# Side-chain replacements in a nanobody modelled against a Georgenia Hpt domain-containing protein

## Starting design

The starting design was a 120-residue nanobody (VHH) with no reliably predicted position on its target, an Hpt domain-containing protein from Georgenia (the sequence may cover only one domain).

Target: MSTVLDLGALRVLEDDLGHHAARDFAGRYLAELPSRIARLHRAVRDGDIEEGYAAALSLSSTSGMVGAVVVARLSRGFAVAARHGLGWPAARALGDLSAAARVTCTELATALATPAPPSHVVSRLPG

Starting nanobody: DVQLVESGGGLVQAGGSLGLSCAASGTIFKDNTMGWYRQAPGKQREMVATSILGKQIVYADSAKGRFTISRDNAKNTVYLQMNSLKPEDTAVYYCNYWSFSRSGLLSDYWGQGTQVTVSS

In silico complex, binder last:
């Protein structure tokens, strides 16, 4: 039972886009995840509020779509801080984000490697 | 720390083939991701193919059917076989390695890039 990944969101995405498109979106999310996290880290290190807001929002939005609920929530905290001029959360918050991303990567990659039942391929039961 | 050693770039005629390789060394975490990105002049860097945590392979639409990523885990080496090359494949190709430590610290490294030029 996962605390970082909501598989229900993946099922919603599959219902909306179809099986292949949804898995392609989630795979691209995984491929881009490190660059999005690194972008946020650099913006925080450099004190670049506008870049940090953009990085956090991009990460939060895409994470929510694939069910990476902890990464999405933590990323939104950075976006809120940037938008309201509150200064960045402590370095520990970036560590928490990265730790959640590590577990999320493993769980999502495993879910994508597991074939879904082909409900659209066989609508009739074997005889 | 991770070091990436790339090889295989060069000049090739349209329709030709080229193979790239990238060997990672140093502090290599078992659950890592390696992949290939490219950047053409005046364009943003884009993903070409990624082998995610050794579990999932993802290709850009422009690479599907023509490019193949493969990986030798014993050598920590990722390969990109590029077939049916087109002039629009001309770009600097970058190897990327990333992983998270047990504490969650992101290790993210890039190669220096290798030029691939496809002449018409």
């Amino acid at each position: 039972m996962s605390t970082v990944l909501d598989l229900g969101a993946l099922r919603v995405l599959e219902d909306d886009l179809g099986h292949h498109a949804a898995r392609d979106f989630a795979g691209r999310y995984l491929a881009e995840l490190p660059s999005r996290i690194a972008r946020l880290h650099r913006a925080v290190r450099d004190g670049d509020i506008e870049e940090g807001y953009a990085a956090a929002l991009s990460l939060s939005s895409t994470s929510g779509m694939v069910g990476a609920v902890v990464v999405a929530r933590l990323s939104r905290g950075f976006a809120v801080a940037a938008r309201h001029g509150l200064g960045w959360p402590a370095a520990r918050a970036l560590g928490d984000l990265s730790a959640a991303a590590r577990v999320t990567c493993t769980e999502l990659a495993t879910a994508l490697a597991t074939p879904a039942p082909p409900s659209h391929v066989v609508s009739r039961l074997p005889g | 720390d991770v070091q990436l050693v790339e090889s295989g770039g060069g000049l090739v005629q349209a329709g030709g083939s080229l193979g790239l390789s990238c060997a990672a060394s140093g502090t290599i975490f078992k659950d890592n991701t390696m992949g290939w990105y490219r950047q053409a002049p005046g364009k943003q860097r884009e993903m070409v193919a990624t082998s995610i945590l050794g579990k999932q392979i993802v290709y850009a639409d422009s690479a599907k059917g023509r490019f193949t990523i493969s990986r030798d885990n014993a050598k920590n080496t990722v390969y990109l076989q590029m077939n049916s090359l087109k002039p629009e494949d001309t770009a600097v190709y970058y190897c990327n390695y990333w992983s998270f430590s047990r504490s969650g610290l992101l290790s993210d490294y890039w190669g220096q890039g290798t030029q691939v030029t496809v002449s018409s």

All structures and outcomes came from computation, not experiment. Residues are numbered sequentially along each chain, without an antibody numbering scheme. Each step made replacements in the parent, the best design up to that point, and was compared with it.

## Step 1: I52V+L53F

Binder I52 and L53, in CDR2, had no assignable contacts. Shortening the first and making the second aromatic gave a variant that underperformed the parent in silico. Its placement remained uncertain, so neither replacement could be singled out.

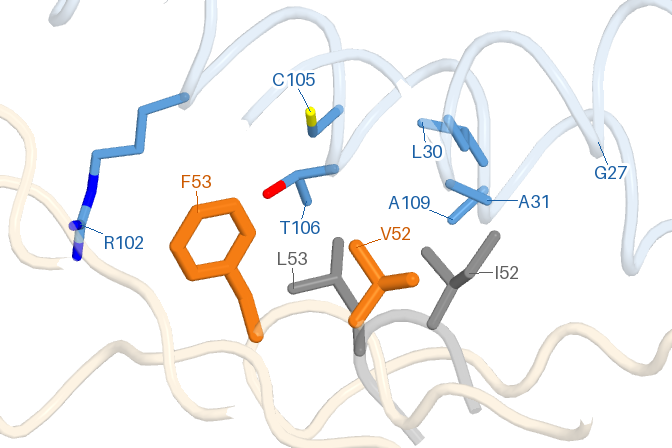
I52V+L53F with target L30, A31, C105 and T106 (old side chains gray, new ones orange, target residues blue). Each close-up shows one of several predicted models, with close polar atoms joined by dashes; the description keeps to bonds found in a majority of the models.

## Step 2: I52N+L106N

Binder I52 and CDR3 residue L106, both without known partners, became polar asparagines. This pair also underperformed in silico. Lost hydrophobic surface may have mattered, but no dependable pose emerged to support that idea.

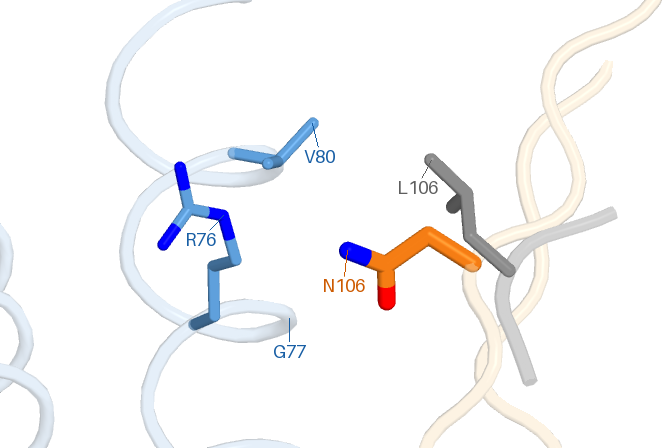
L106N with target R76, G77 and V80, the old binder superposed on the new pose.

## Step 3: Y59H+F100G

Binder Y59 (CDR2) became histidine and F100 (CDR3) lost its side chain; neither had defined contacts. The parent outperformed this variant in silico. With the complex still unresolved, the cause was unclear.

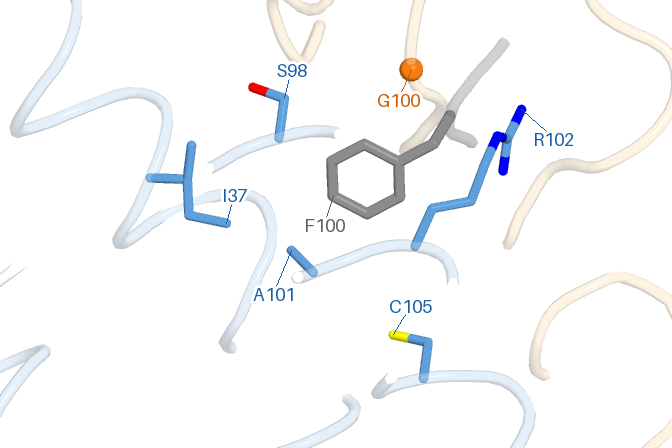
F100G with target I37, A101, R102 and C105.

## Step 4: Q56P

Proline replaced binder Q56, a CDR2 residue with no established partner. In silico, the variant underperformed. Proline restricts the backbone and may have distorted the loop, although no credible pose was available to check.

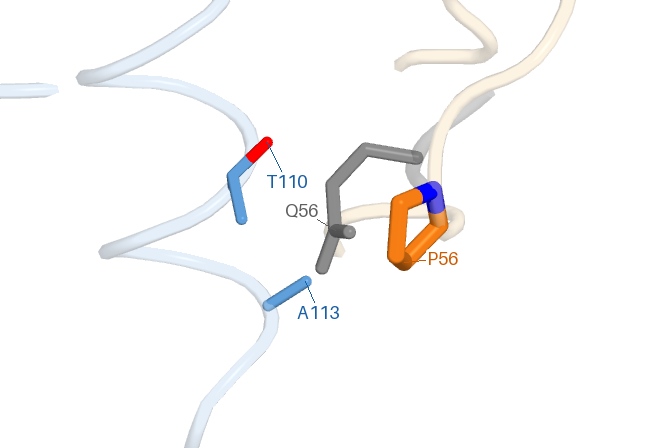
Q56P with target T110 and A113, the old binder superposed on the new pose.

## Step 5: F100L

Binder F100, its contacts still undetermined, became leucine. The variant underperformed in silico, leaving the starting design as the parent. Its position was again uncertain, but hydrophobicity alone apparently did not substitute for the ring in this background.

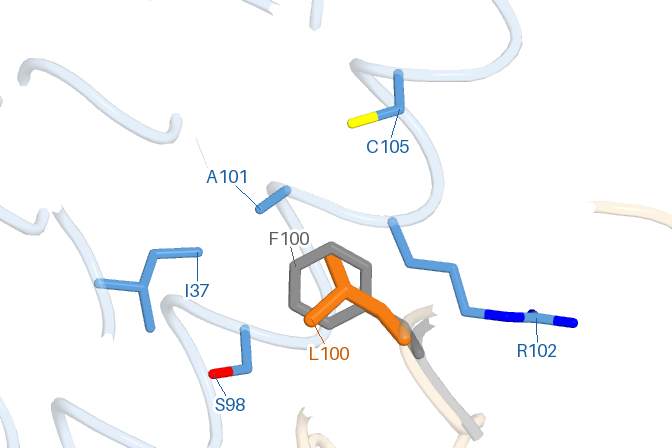
F100L with target I37, A101, R102 and C105.

## Step 6: D108Y

Tyrosine replaced binder D108, an acidic CDR3 residue with no assignable contacts. The variant outperformed the parent in silico by a wide margin and was carried forward. The nanobody now adopted a defined pose, with Y108 against target P34, S35 and A38. These small helical residues probably offered a shallow surface that suited a flat ring better than a carboxylate, which is costly to strip of water.

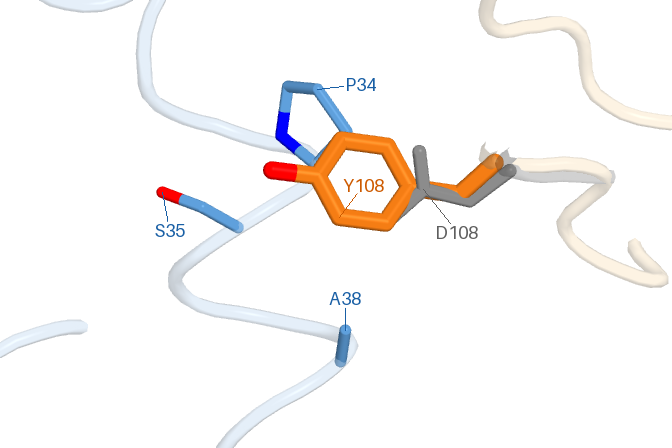
D108Y with target P34, S35 and A38.

## Step 7: F100N

Binder F100, which now lay against target I37, S98, A101 and R102, became asparagine. This variant severely underperformed in silico, and the defined pose was lost. A small polar amide presumably could not cover the largely nonpolar patch beneath the ring.

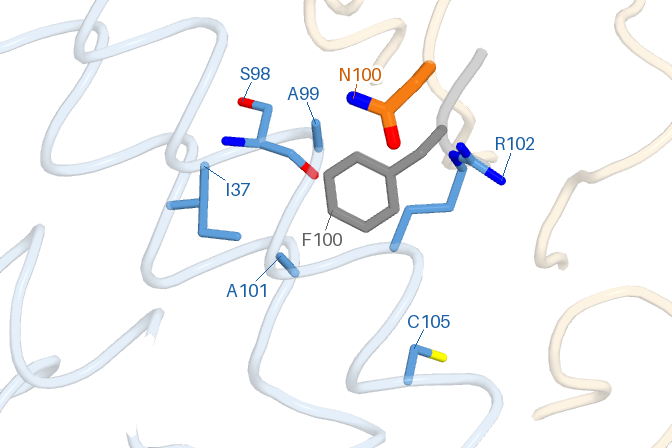
F100N with target I37, S98, A101 and R102.

## Step 8: I57T+S101H

Binder I57 (CDR2) had no persistent target contact, and binder S101 (CDR3) only grazed target R102. The double replacement outperformed the parent in silico and succeeded it. T57 and H101 made no more contact than their predecessors, but binder K55 gained a hydrogen bond to target T110, and binder F100 extended its packing to target L33 and P34. The benefit was probably indirect, through loop positioning, and could not be assigned to either replacement alone.

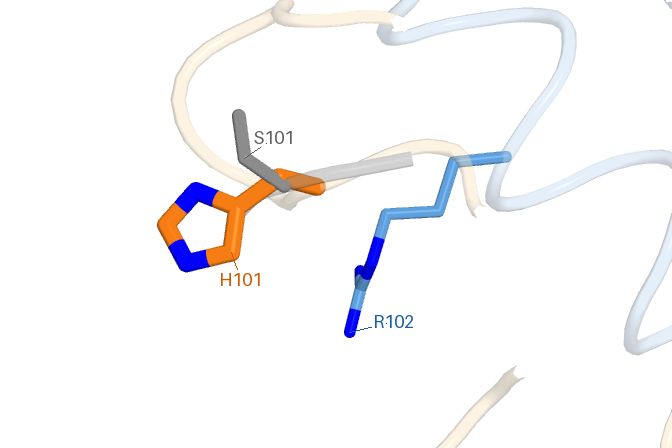
S101H with target R102.

## Step 9: T50I

Binder T50, in CDR2, rested on target A31 before becoming isoleucine. Underperformance in silico followed, and threonine was retained. I50 still met A31, but the hydrogen bond from binder K55 to target T110 and a salt bridge from binder K64 to target D24 disappeared. The bulkier side chain may have shifted the nanobody on the target.

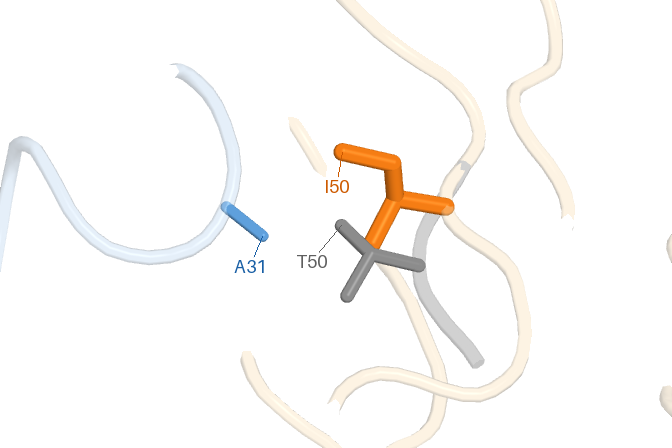
T50I with target A31.

## Step 10: H101Y

Binder H101, in marginal contact with target R102, became tyrosine. The variant underperformed the parent in silico. Y101 was equally peripheral, while neighbouring F100 lost its packing on target L33 and P34 and its backbone hydrogen bond to target R102. The L33 and P34 contacts had also been absent with serine, suggesting that histidine helped to seat F100.

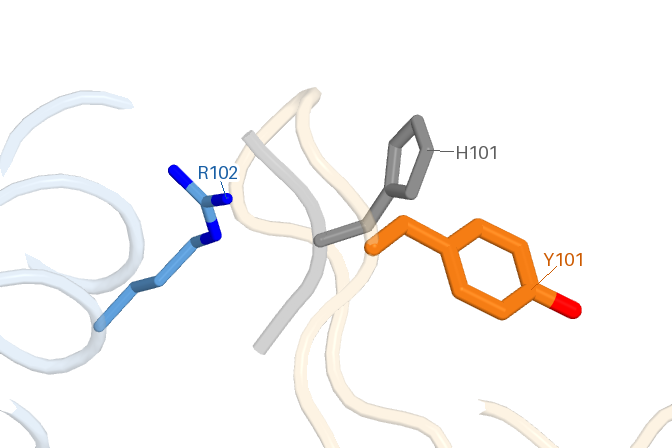
H101Y with target R102.

## Step 11: Q56N

Binder Q56, which lay against target L112, was shortened to asparagine. The variant performed about as well as the parent in silico and was not kept. N56 touched target A109 and L112 and hydrogen-bonded to the L112 backbone. The cost of desolvating the amide may have offset that new bond.

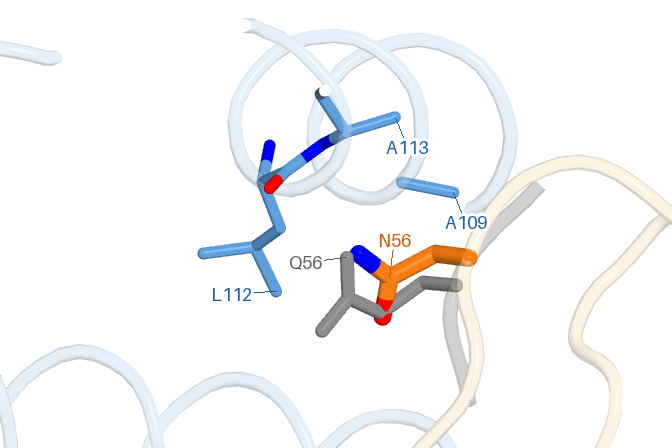
Q56N with target A109, L112 and A113.

## Step 12: F100N

Asparagine was tried again at binder position 100. In this parent, F100 contacted target L33, P34, I37, S98, A101, R102 and C105, and its backbone hydrogen-bonded to target R102. Once more the variant greatly underperformed in silico. N100 kept only packing against target R102, and binder Y108 lost target A38. A new contact between binder L105 and target H41 evidently did not compensate for uncovering the hydrophobic patch.

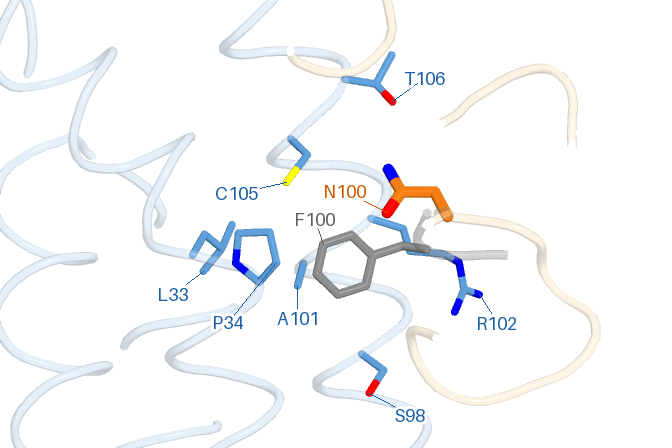
F100N with target L33, P34, A101, R102 and C105.

## Step 13: F100H

Histidine replaced binder F100, the ring spanning that same patch. The parent far outperformed this variant in silico, and no trustworthy pose remained. Aromaticity alone seemed insufficient, probably because imidazole is smaller and much more polar than a phenyl ring.

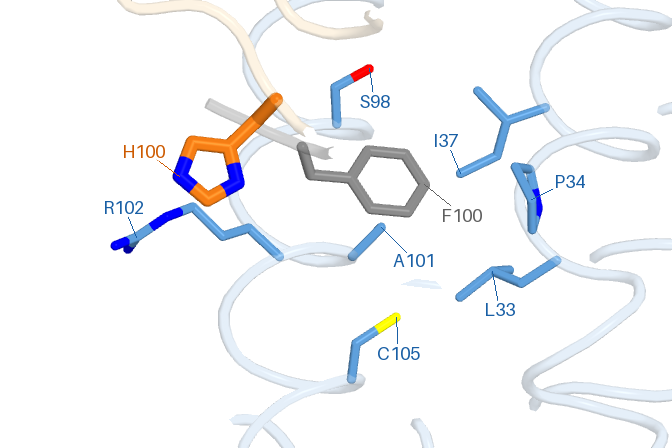
F100H with target L33, P34, I37 and C105, the variant superposed on the parent's pose.

## Step 14: F100V+R102K

Binder F100, on the hydrophobic patch, became valine, and binder R102, which lay against the like-charged target R102, became lysine. The variant roughly matched the parent in silico and was not adopted.

V100 touched only target S98 and R102 but kept the backbone hydrogen bond, while K102 merely brushed target A99 and R102. Binder L53, V58 and L106 gained contacts with target T106, A31 and H41, respectively, and binder Y108 lost target S35. Reduced repulsion and redistributed packing may have balanced the missing ring, although neither replacement was tested alone.

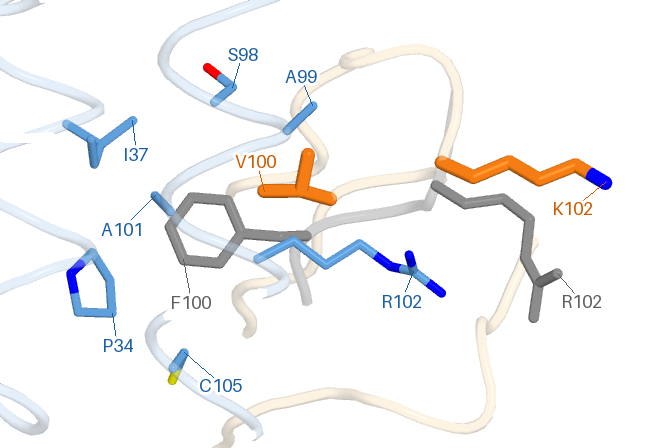
F100V+R102K with target S98, A99 and R102.

## Step 15: Q56I

Binder Q56, still against target L112, became isoleucine. This variant outperformed the parent in silico and was kept. I56 covered both target L112 and A113, nonpolar residues that probably favored a branched hydrocarbon over either amide or a backbone-restricting proline.

Binder Y59 gained a backbone hydrogen bond to target R28. The improvement came despite binder K64 approaching the like-charged R28 and binder K55 losing its hydrogen bond to target T110, which was therefore apparently dispensable.

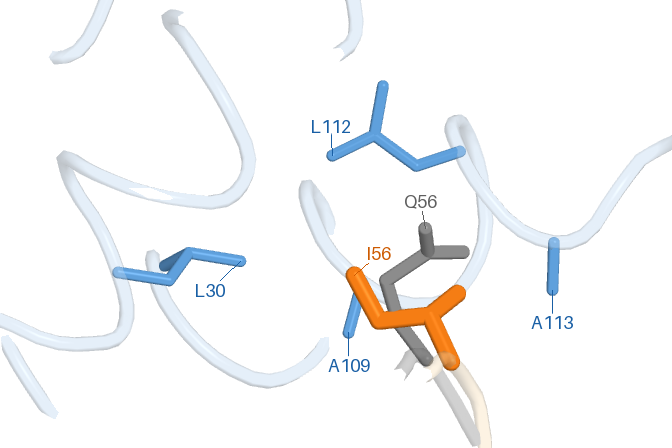
Q56I with target A109, L112 and A113.

## Final design

The best design carried Q56I+I57T+S101H+D108Y. It far outperformed the starting nanobody in silico and had a confidently predicted interface.

Final nanobody: DVQLVESGGGLVQAGGSLGLSCAASGTIFKDNTMGWYRQAPGKQREMVATSILGKITVYADSAKGRFTISRDNAKNTVYLQMNSLKPEDTAVYYCNYWSFHRSGLLSYYWGQGTQVTVSS

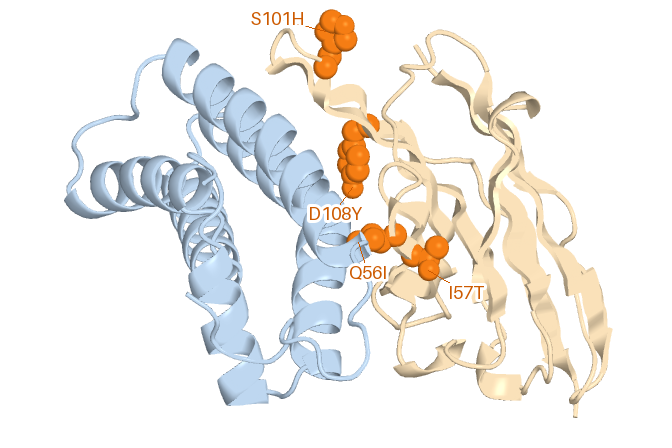
The final complex, with the target in pale blue, the binder in pale orange and side chains that differ from the start as orange spheres.

## What the predictions favor on this target

The predictions favored nonpolar coverage of the target's helical surface, centered on CDR3. Binder Y108, the replacement with the largest gain, placed a ring over target P34, S35 and A38. Binder F100 covered target L33, P34, I37, A101, R102 and C105, with binder W98 and L106 also meeting P34. Position 100 was best served by a large hydrophobic ring, apparently supported by histidine at 101; valine was tolerated in combination with R102K.

In CDR2, position 56 favored an aliphatic side chain against target L112 and A113, and position 50 favored threonine over isoleucine beside target A31. Binder I52, L53, K55 and V58 extended the packing to target L30 and A31, C105, A109, and G27 and R28, respectively. Framework residues D61 and K64 formed salt bridges with target R28 and D24, and framework Y37 hydrogen-bonded to the target A31 backbone, although these were never varied.

The predictions argued against aspartate at binder position 108, proline at 56, tyrosine at 101 and, above all, polar side chains such as asparagine or histidine at 100.